Researcher: The target is a DUF305 domain-containing protein from Massilia: MKSTASDSSMKMHMTMQENQKKMNDMQMSGDIDRDFAMMMRAHHQAGIDMAKVEAESGKNPEMVKEAKKIIASQQKDIQKFDSWLQKHPNK

The starting antibody Fv is: VH: QVQLVQSGGEVKKPGASVKVSCKASGYSRRFVAISWVRQAPGQGLEWMGWIILNSGHAKYAQKVQGRVSMTIDTHTSTANMELRSLRSDDTAVYYCAKSGLVKSGGSFYYAIDVWGQGTTVTVSS VL: DVVMTQSPLSLPVTLGQPASISCRSSQSELSNIIAEYLSWFQQRPGQSPRRLIYKGSTRASGVPDRFSGSGSGTDFTLKISRVEAEDVGVYYCMQSLFGVYTFGGGTKVEIK

The two are predicted to dock like this:
């Protein structure tokens, strides 16, 4: 995507591209439950990374507040996925 | 050698304003923020705010909110910080510092990497 | 308001010996991401600050490998493996989470 917008908008775009590349490169295990946990963890991390851009550079206080809530809530979900994955190691 | 060059020292009376300039050179105008940090005599570093060079978007530290203005002169690549209604406890060395873009995992954010030489502002009656 | 607490405030060290400086953030929420926003700066006497470490443990370009940063959560450490005369100065940690920059109070390193 070609951006003529502010540096903040460009950072958001770069963040999206980087996380999309990470998800595209993920190696699936073939176990649906394990694959769900790994993919949803990655998806939540992508959301957190985008929210970090907003929390740093956002101009609207309501949206900045929402971004901080997203970071907190999605990190809790990531912790649940990480705990499940630790208890179910891939052989 | 030096990438951020600041304006010279100033002596001011209480109630006056001061404007400190910081000329940035040798860097792309993209993904740069200029932070202002002050240091009172014998004290530590205190952040005052930053301004994104390309857009002019600024964020100010709560302690100085309402008294500080940060601006960019795009023709000269000069950041300016104005502090109004000066008090004796505003006596300090005022630094500008460049923040560049840092990548951490999938995230991109600003982080201070280069500091100016400092500008001494003395507020006395 | 977030407070960054450094200890000790003053650290006399013998040349050639290690030095260790602590930094603690008062921010308890989202503490697991503080490390990526943690920087260390050195200020030699009469000079401007200089960046040593960013992202918690990444050395800045030109910084000797005797400097290392570590830590997680709210607790961080800067280590100098063998102190040299040129390491005299005040060291500051800084947290830049959410675009709000908070410096620690500083640790003065001096040769005894």
């Amino acid at each position: 995507m070609k951006s003529t917008a502010s540096d903040s908008s460009m950072k958001m775009h770069m963040t999206m591209q980087e996380n999309q590349k990470k998800m595209n490169d993920m190696q699936m295990s073939g176990d649906i439950d394990r694959d769900f946990a790994m993919m949803m963890r990655a998806h939540h991390q992508a959301g957190i990374d985008m929210a970090k851009v907003e929390a740093e550079s956002g101009k609207n206080p309501e949206m900045v507040k929402e971004a901080k809530k997203i970071i907190a809530s999605q990190q809790k979900d990531i912790q649940k996925f990480d705990s499940w994955l630790q208890k179910h190691p891939n052989k | 050698q030096v990438q951020l060059v600041q304006s010279g020292g100033e002596v001011k009376k209480p109630g006056a304003s001061v404007k400190v300039s910081c000329k940035a050179s040798g860097y792309s105008r993209r993904f740069v923020a200029i932070s202002w940090v002050r240091q009172a005599p014998g004290q530590g570093l205190e952040w005052m705010g930053w301004i994104i060079l390309n857009s002019g978007h600024a964020k100010y530290a709560q302690k100085v909110q309402g008294r500080v203005s940060m601006t960019i002169d795009t023709h000269t690549s000069t950041a300016n910080m104005e502090l109004r209604s000066l008090r004796s406890d505003d006596t300090a060395v005022y630094y500008c510092a460049k923040s560049g873009l840092v990548k951490s995992g999938g995230s991109f954010y600003y982080a201070i990497d280069v500091w100016g030489q400092g500008t001494t502002v003395t507020v006395s009656s | 308001d977030v407070v960054m607490t450094q200890s000790p405030l003053s650290l006399p060290v013998t040349l050639g010996q290690p030095a260790s400086i602590s930094c603690r953030s008062s921010q308890s929420e989202l503490s697991n991401i503080i490390a990526e926003y943690l920087s260390w700066f050195q200020q030699r006497p009469g000079q401007s600050p200089r960046r040593l470490i960013y992202k918690g443990s990444t050395r800045a370009s030109g910084v000797p490998d005797r400097f290392s940063g570590s830590g997680s959560g709210t607790d961080f450490t800067l280590k100098i493996s063998r102190v040299e005369a040129e390491d005299v100065g005040v060291y500051y940690c800084m947290q830049s989470l959410f675009g709000v920059y908070t410096f620690g109070g500083g640790t003065k390193v001096e040769i005894k």

How does it sit?

Modeller: All structures and binding effects here are computed predictions, not experimental measurements. Numbering is sequential along each chain, not an antibody scheme.

The Fv lies across a mostly helical surface. Heavy Phe31 and Phe108 meet the target's stretch from Asp7 to Thr15, while heavy Arg30 and Lys103 form salt bridges with target Asp7 and Glu18. The light chain covers target Lys52 and Ala55, and the helix from Lys68 to Gln75.

Researcher: Is the interaction likely to be reinforced by heavy F31Y+Y110E?

Modeller: No, likely badly undermined, with no reliable pose. In the parent sequence, heavy Phe31 in CDR-H1 nestles against target Asp7, Met10, Lys11 and Met14, and heavy Tyr110 in CDR-H3 rests on Lys11 and makes a backbone hydrogen bond to Glu56. An added hydroxyl may not fit the first site, and an acid at the second may repel Glu56.

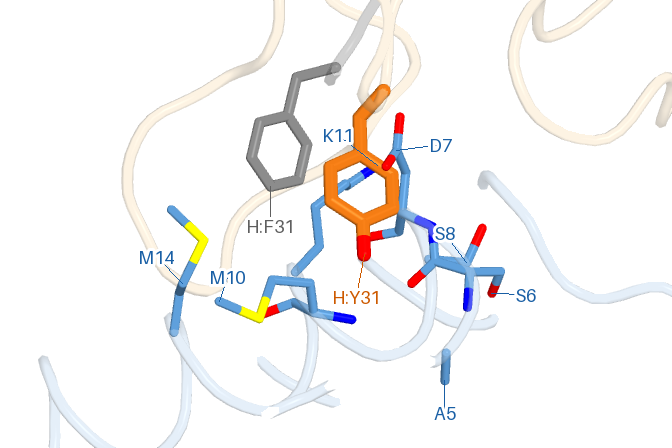
Heavy F31Y on the parent's pose near target Asp7, Met10, Lys11 and Met14, with the old side chain gray, the new one orange and the target blue. In every panel, a dashed line is a polar contact in that particular model; the description keeps to bonds found in a majority of the models.

Researcher: Does heavy Y110D + light L30D strengthen binding?

Modeller: No, predicted binding gets much weaker, and no pose is dependable. Again an acid replaces the heavy-chain ring near target Glu56. Light Leu30 in CDR-L1 lies against target Ile71 and Ala72, nonpolar neighbours that probably offer aspartate little. Either replacement could be responsible.

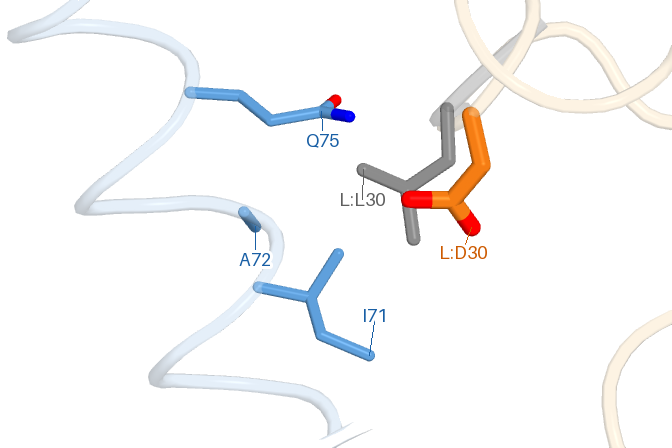
Light L30D on the parent's pose, beside target Ile71, Ala72 and Gln75.

Researcher: I need a binder at least as good as the parent sequence. Does heavy L101D+G105Y + light F98D clear that bar?

Modeller: No, it is predicted to fall far short, without a settled pose. In CDR-H3, heavy Leu101 leans on target Lys11, and heavy Gly105 grazes Glu18 and Lys22. Light Phe98 in CDR-L3 covers target Ala55, Lys68 and Ile71. Acids might pair with the lysines, but plausibly cannot make up for the lost nonpolar surface.

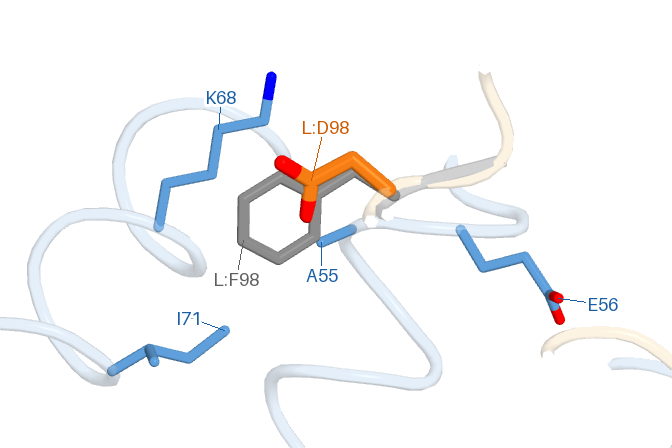
Light F98D on the parent's pose, among target Ala55, Glu56, Lys68 and Ile71.

Researcher: Would heavy F31I + light Y37Q reinforce the interaction?

Modeller: No, it is likely much weakened, and the placement becomes uncertain. Isoleucine stays hydrophobic but lacks the flat ring lying against target Met10 and Met14. Light Tyr37 in CDR-L1 only brushes target Lys52, though it could also support its loop.

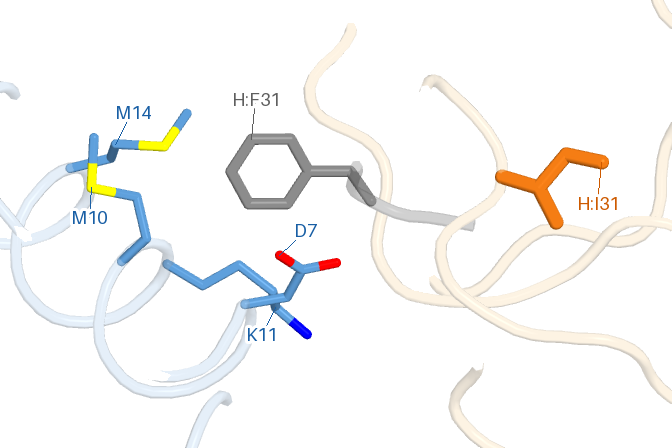
Heavy F31I on the parent's pose, facing target Asp7, Met10, Lys11 and Met14.

Researcher: Does heavy F108A + light I33G make binding stronger?

Modeller: No, computed binding drops sharply, with no trustworthy pose. Heavy Phe108 in CDR-H3 sits on target Met14 and Thr15, and light Ile33 in CDR-L1 lies along Lys52. Both replacements strip away side-chain bulk, presumably leaving gaps.

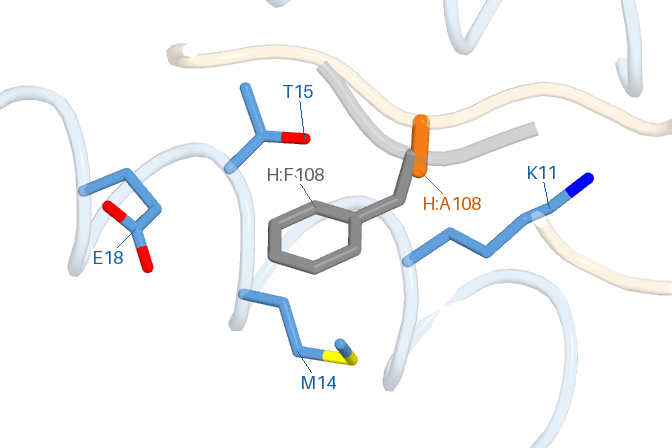
Heavy F108A beside target Lys11, Met14, Thr15 and Glu18.

Researcher: Does heavy K59R+S107R at least match the parent sequence?

Modeller: No, it is predicted to be far worse and finds no convincing position. Heavy Lys59 in CDR-H2 skims target Ala55 and Glu56, while heavy Ser107 in CDR-H3 tucks against Asp49. Arginine complements those acids in charge but may be too large, especially in place of serine.

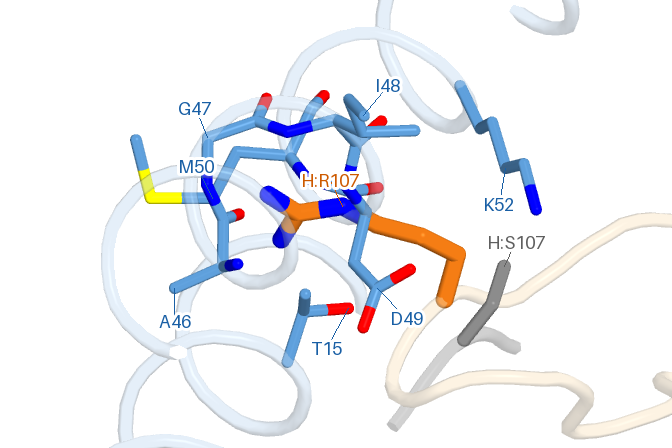
Heavy S107R on the parent's pose, near target Thr15, Asp49 and Lys52.

Researcher: Is heavy L101V+G105T+S107T likely to reinforce the interaction?

Modeller: No, likely to undermine it severely, leaving the pose unresolved. Valine shortens the reach toward target Lys11, and the threonines add bulk near Lys22 and Asp49. All three branch close to the backbone, which may distort CDR-H3.

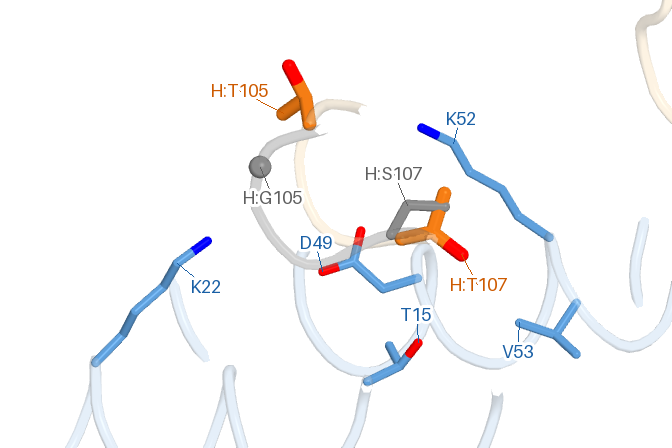
Heavy S107T and G105T near target Thr15, Lys22, Asp49 and Lys52.

Researcher: Does heavy F31L+F108G strengthen binding?

Modeller: No, modelled binding is much weaker, with no clear placement. Both rings that meet target Met14 disappear. Leucine keeps some nonpolar bulk and glycine none, so the loss may reflect poorer coverage of that helix.

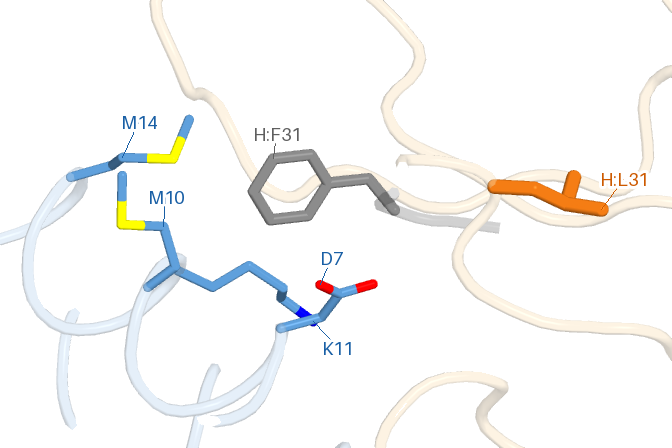
Heavy F31L on the parent's pose, against target Asp7, Met10, Lys11 and Met14.

Researcher: Is heavy N54I+F108Y at least as good as the parent sequence?

Modeller: No, it is expected to fall well below, and its pose is doubtful. Heavy Asn54 in CDR-H2 just reaches target Asp7, with which an isoleucine side chain cannot hydrogen-bond. Tyrosine keeps the ring by target Met14 and Thr15, but its hydroxyl may be unwelcome.

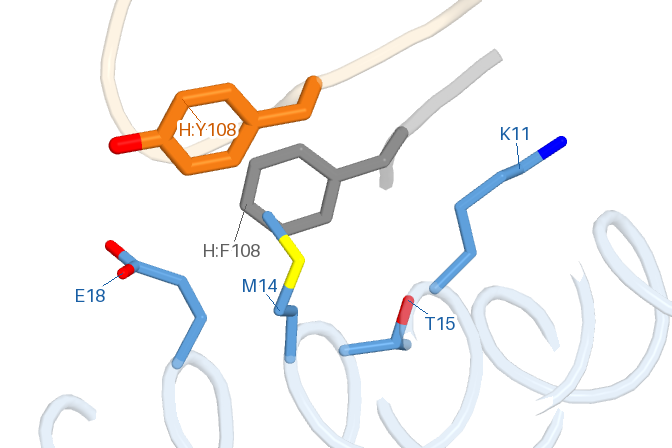
Heavy F108Y on the parent's pose, near target Lys11, Met14, Thr15 and Glu18.

Researcher: Is the interaction likely to gain from heavy F31E + light L30T?

Modeller: No, it likely suffers greatly, and no pose is credible. Glutamate would put a charge beside target Asp7 and the methionines, probably a poor substitute for the ring. Threonine offers target Ile71 and Ala72 less surface, though its share of the loss is unknown.

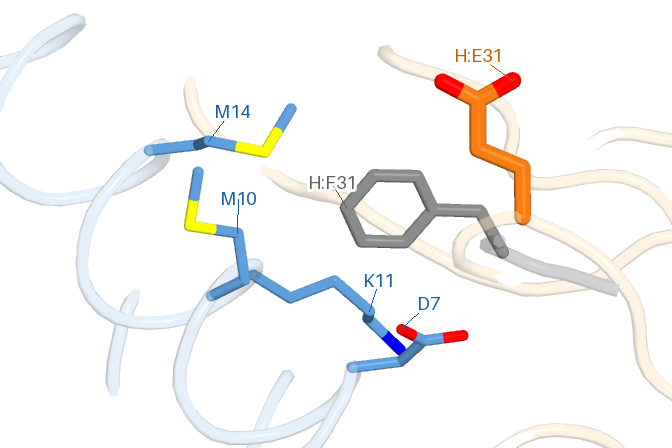
Heavy F31E on the parent's pose, beside target Asp7, Met10, Lys11 and Met14.

Researcher: Does heavy N54I + light L30V+F98Y tighten binding?

Modeller: No, predicted binding weakens greatly, without a reliable pose. Isoleucine again removes a polar group near target Asp7, valine shortens the side chain facing Ile71, and tyrosine adds a hydroxyl around Ala55 and Lys68. The old contacts don't single out a cause.

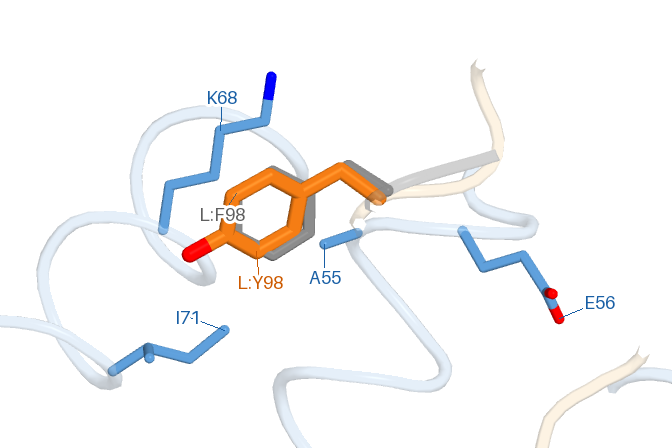
Light F98Y on the parent's pose, among target Ala55, Glu56, Lys68 and Ile71.

Researcher: Does heavy I52N+F108E meet the bar set by the parent sequence?

Modeller: No, the prediction puts it far below, with the placement uncertain. Heavy Ile52 in CDR-H2 has only glancing contact with target Asp7 and Ser8. The likelier problem is swapping the ring on target Met14 for an acid near Glu18.

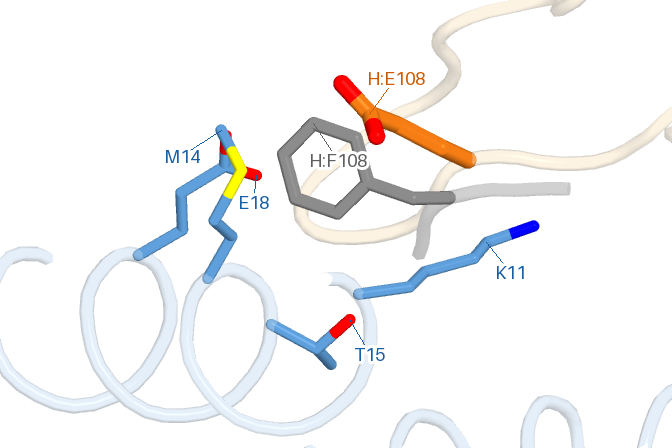
Heavy F108E near target Lys11, Met14, Thr15 and Glu18.

Researcher: Is the interaction likely to be reinforced by heavy Y109H+Y110F?

Modeller: Yes, likely reinforced, and this becomes the parent sequence. In CDR-H3, heavy Tyr109 grazes target Lys11 and Glu56, whereas histidine grazes only Glu56. Heavy Phe110 keeps the backbone hydrogen bond to Glu56 but gives up the packing on Lys11.

Elsewhere, target Lys11 trades heavy Phe31 for Phe108, and the heavy Gly106 backbone gains a hydrogen bond to target Asn19. The benefit may come from the loop settling differently, but neither replacement can be credited alone.

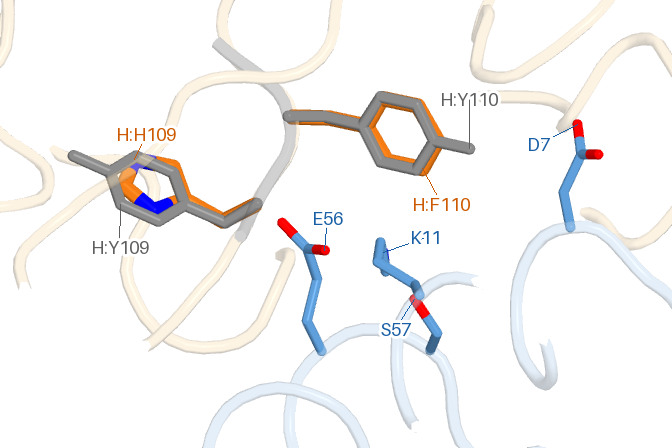
Heavy Y110F and Y109H near target Asp7, Lys11, Glu56 and Ser57.

Researcher: Does heavy N54P+F108L strengthen binding?

Modeller: No, computed binding gets much weaker, with no dependable pose. In this parent sequence, heavy Asn54 hydrogen-bonds to target Asp7, and heavy Phe108 spans Lys11, Met14 and Thr15. Proline removes a hydrogen-bond donor and constrains the loop, while leucine probably covers the helix less well.

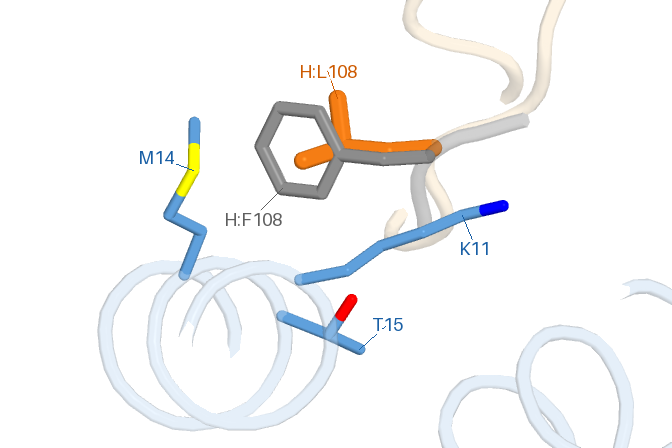
Heavy F108L beside target Lys11, Met14 and Thr15.

Researcher: Does heavy I52E+S55D clear the bar of matching the parent sequence?

Modeller: Yes, it is predicted to surpass it, and both replacements carry forward. Heavy Glu52 hydrogen-bonds to target Ser8, which isoleucine only brushes. Also in CDR-H2, heavy Ser55 has no persistent contact, but Asp55 lies against target Ser6 and Asp7 and hydrogen-bonds to the backbone of Asp7 and Ser8.

Backbone amides at the start of a helix are good partners for a carboxylate. That may outweigh the like charge of target Asp7 nearby.

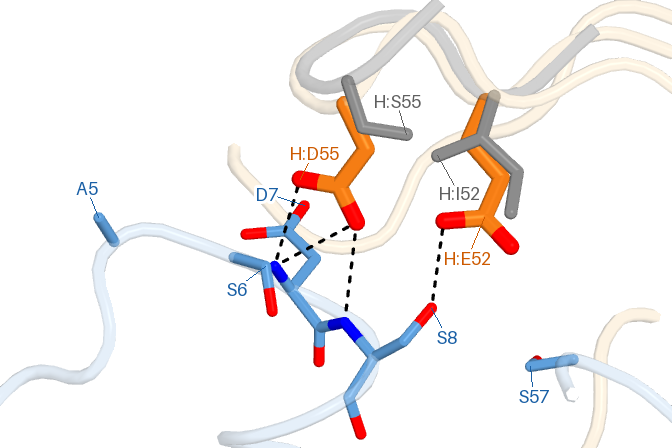
Heavy S55D and I52E beside target Ser6, Asp7 and Ser8.

Researcher: Is heavy F110Y + light L30G+N32D likely to reinforce the interaction?

Modeller: Yes, likely reinforced, making this the parent sequence. The restored heavy Tyr110 keeps the backbone hydrogen bond to target Glu56, without phenylalanine's packing there. Light Gly30 abandons target Ile71 and Ala72, and light Phe98 also loses Ile71. Light Asp32 in CDR-L1 skims target Gln75, as asparagine does in the preceding parent sequence, and also Gln79.

Meanwhile, heavy Glu52 gains a salt bridge with target Lys11, and light Glu29 comes to rest on Lys68. Glycine may let CDR-L1 rearrange, but the direct contacts don't explain the gain.

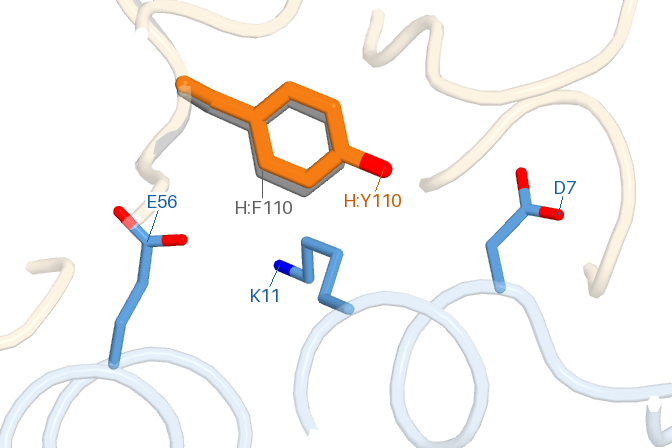
Heavy F110Y near target Asp7, Lys11 and Glu56.

Researcher: Which design is best overall?

Modeller: That last one, carrying heavy I52E+S55D+Y109H + light L30G+N32D. It is predicted to bind far better than the start, with a confidently modelled interface: VH: QVQLVQSGGEVKKPGASVKVSCKASGYSRRFVAISWVRQAPGQGLEWMGWIELNDGHAKYAQKVQGRVSMTIDTHTSTANMELRSLRSDDTAVYYCAKSGLVKSGGSFHYAIDVWGQGTTVTVSS VL: DVVMTQSPLSLPVTLGQPASISCRSSQSEGSDIIAEYLSWFQQRPGQSPRRLIYKGSTRASGVPDRFSGSGSGTDFTLKISRVEAEDVGVYYCMQSLFGVYTFGGGTKVEIK

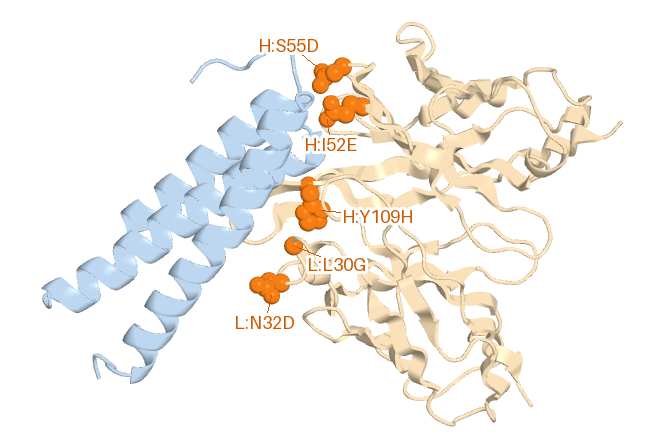
The whole final complex, with the target pale blue, the binder pale orange and side chains that differ from the start as orange spheres.

Researcher: What does this target want from a binder?

Modeller: The predictions favor phenylalanines at heavy 31 and 108, flanking target Met14. Every design replacing either fares far worse, even with tyrosine or leucine, although each carries another replacement too.

Around target Ser6 to Lys11, they favor polar partners: heavy Arg30 and Asn54 for Asp7, Glu52 for Ser8 and Lys11, and Asp55 for the backbone. In CDR-H3, the favored designs keep Leu101 on target Lys11, Lys103 paired with Glu18, small residues at 105 to 107, and an aromatic at 110, either tyrosine or phenylalanine.

On the light chain, Ile33 and Glu36 hold target Lys52, and Phe98 covers Ala55 and Lys68. Light Leu30 appears dispensable, at least alongside its accompanying replacements.

The predictions argue against acids in place of the contacting rings, and against crowding the tip of CDR-H3. Added negative charge looks most useful at the edge of the interface, where target backbone amides, a serine or a lysine can receive it.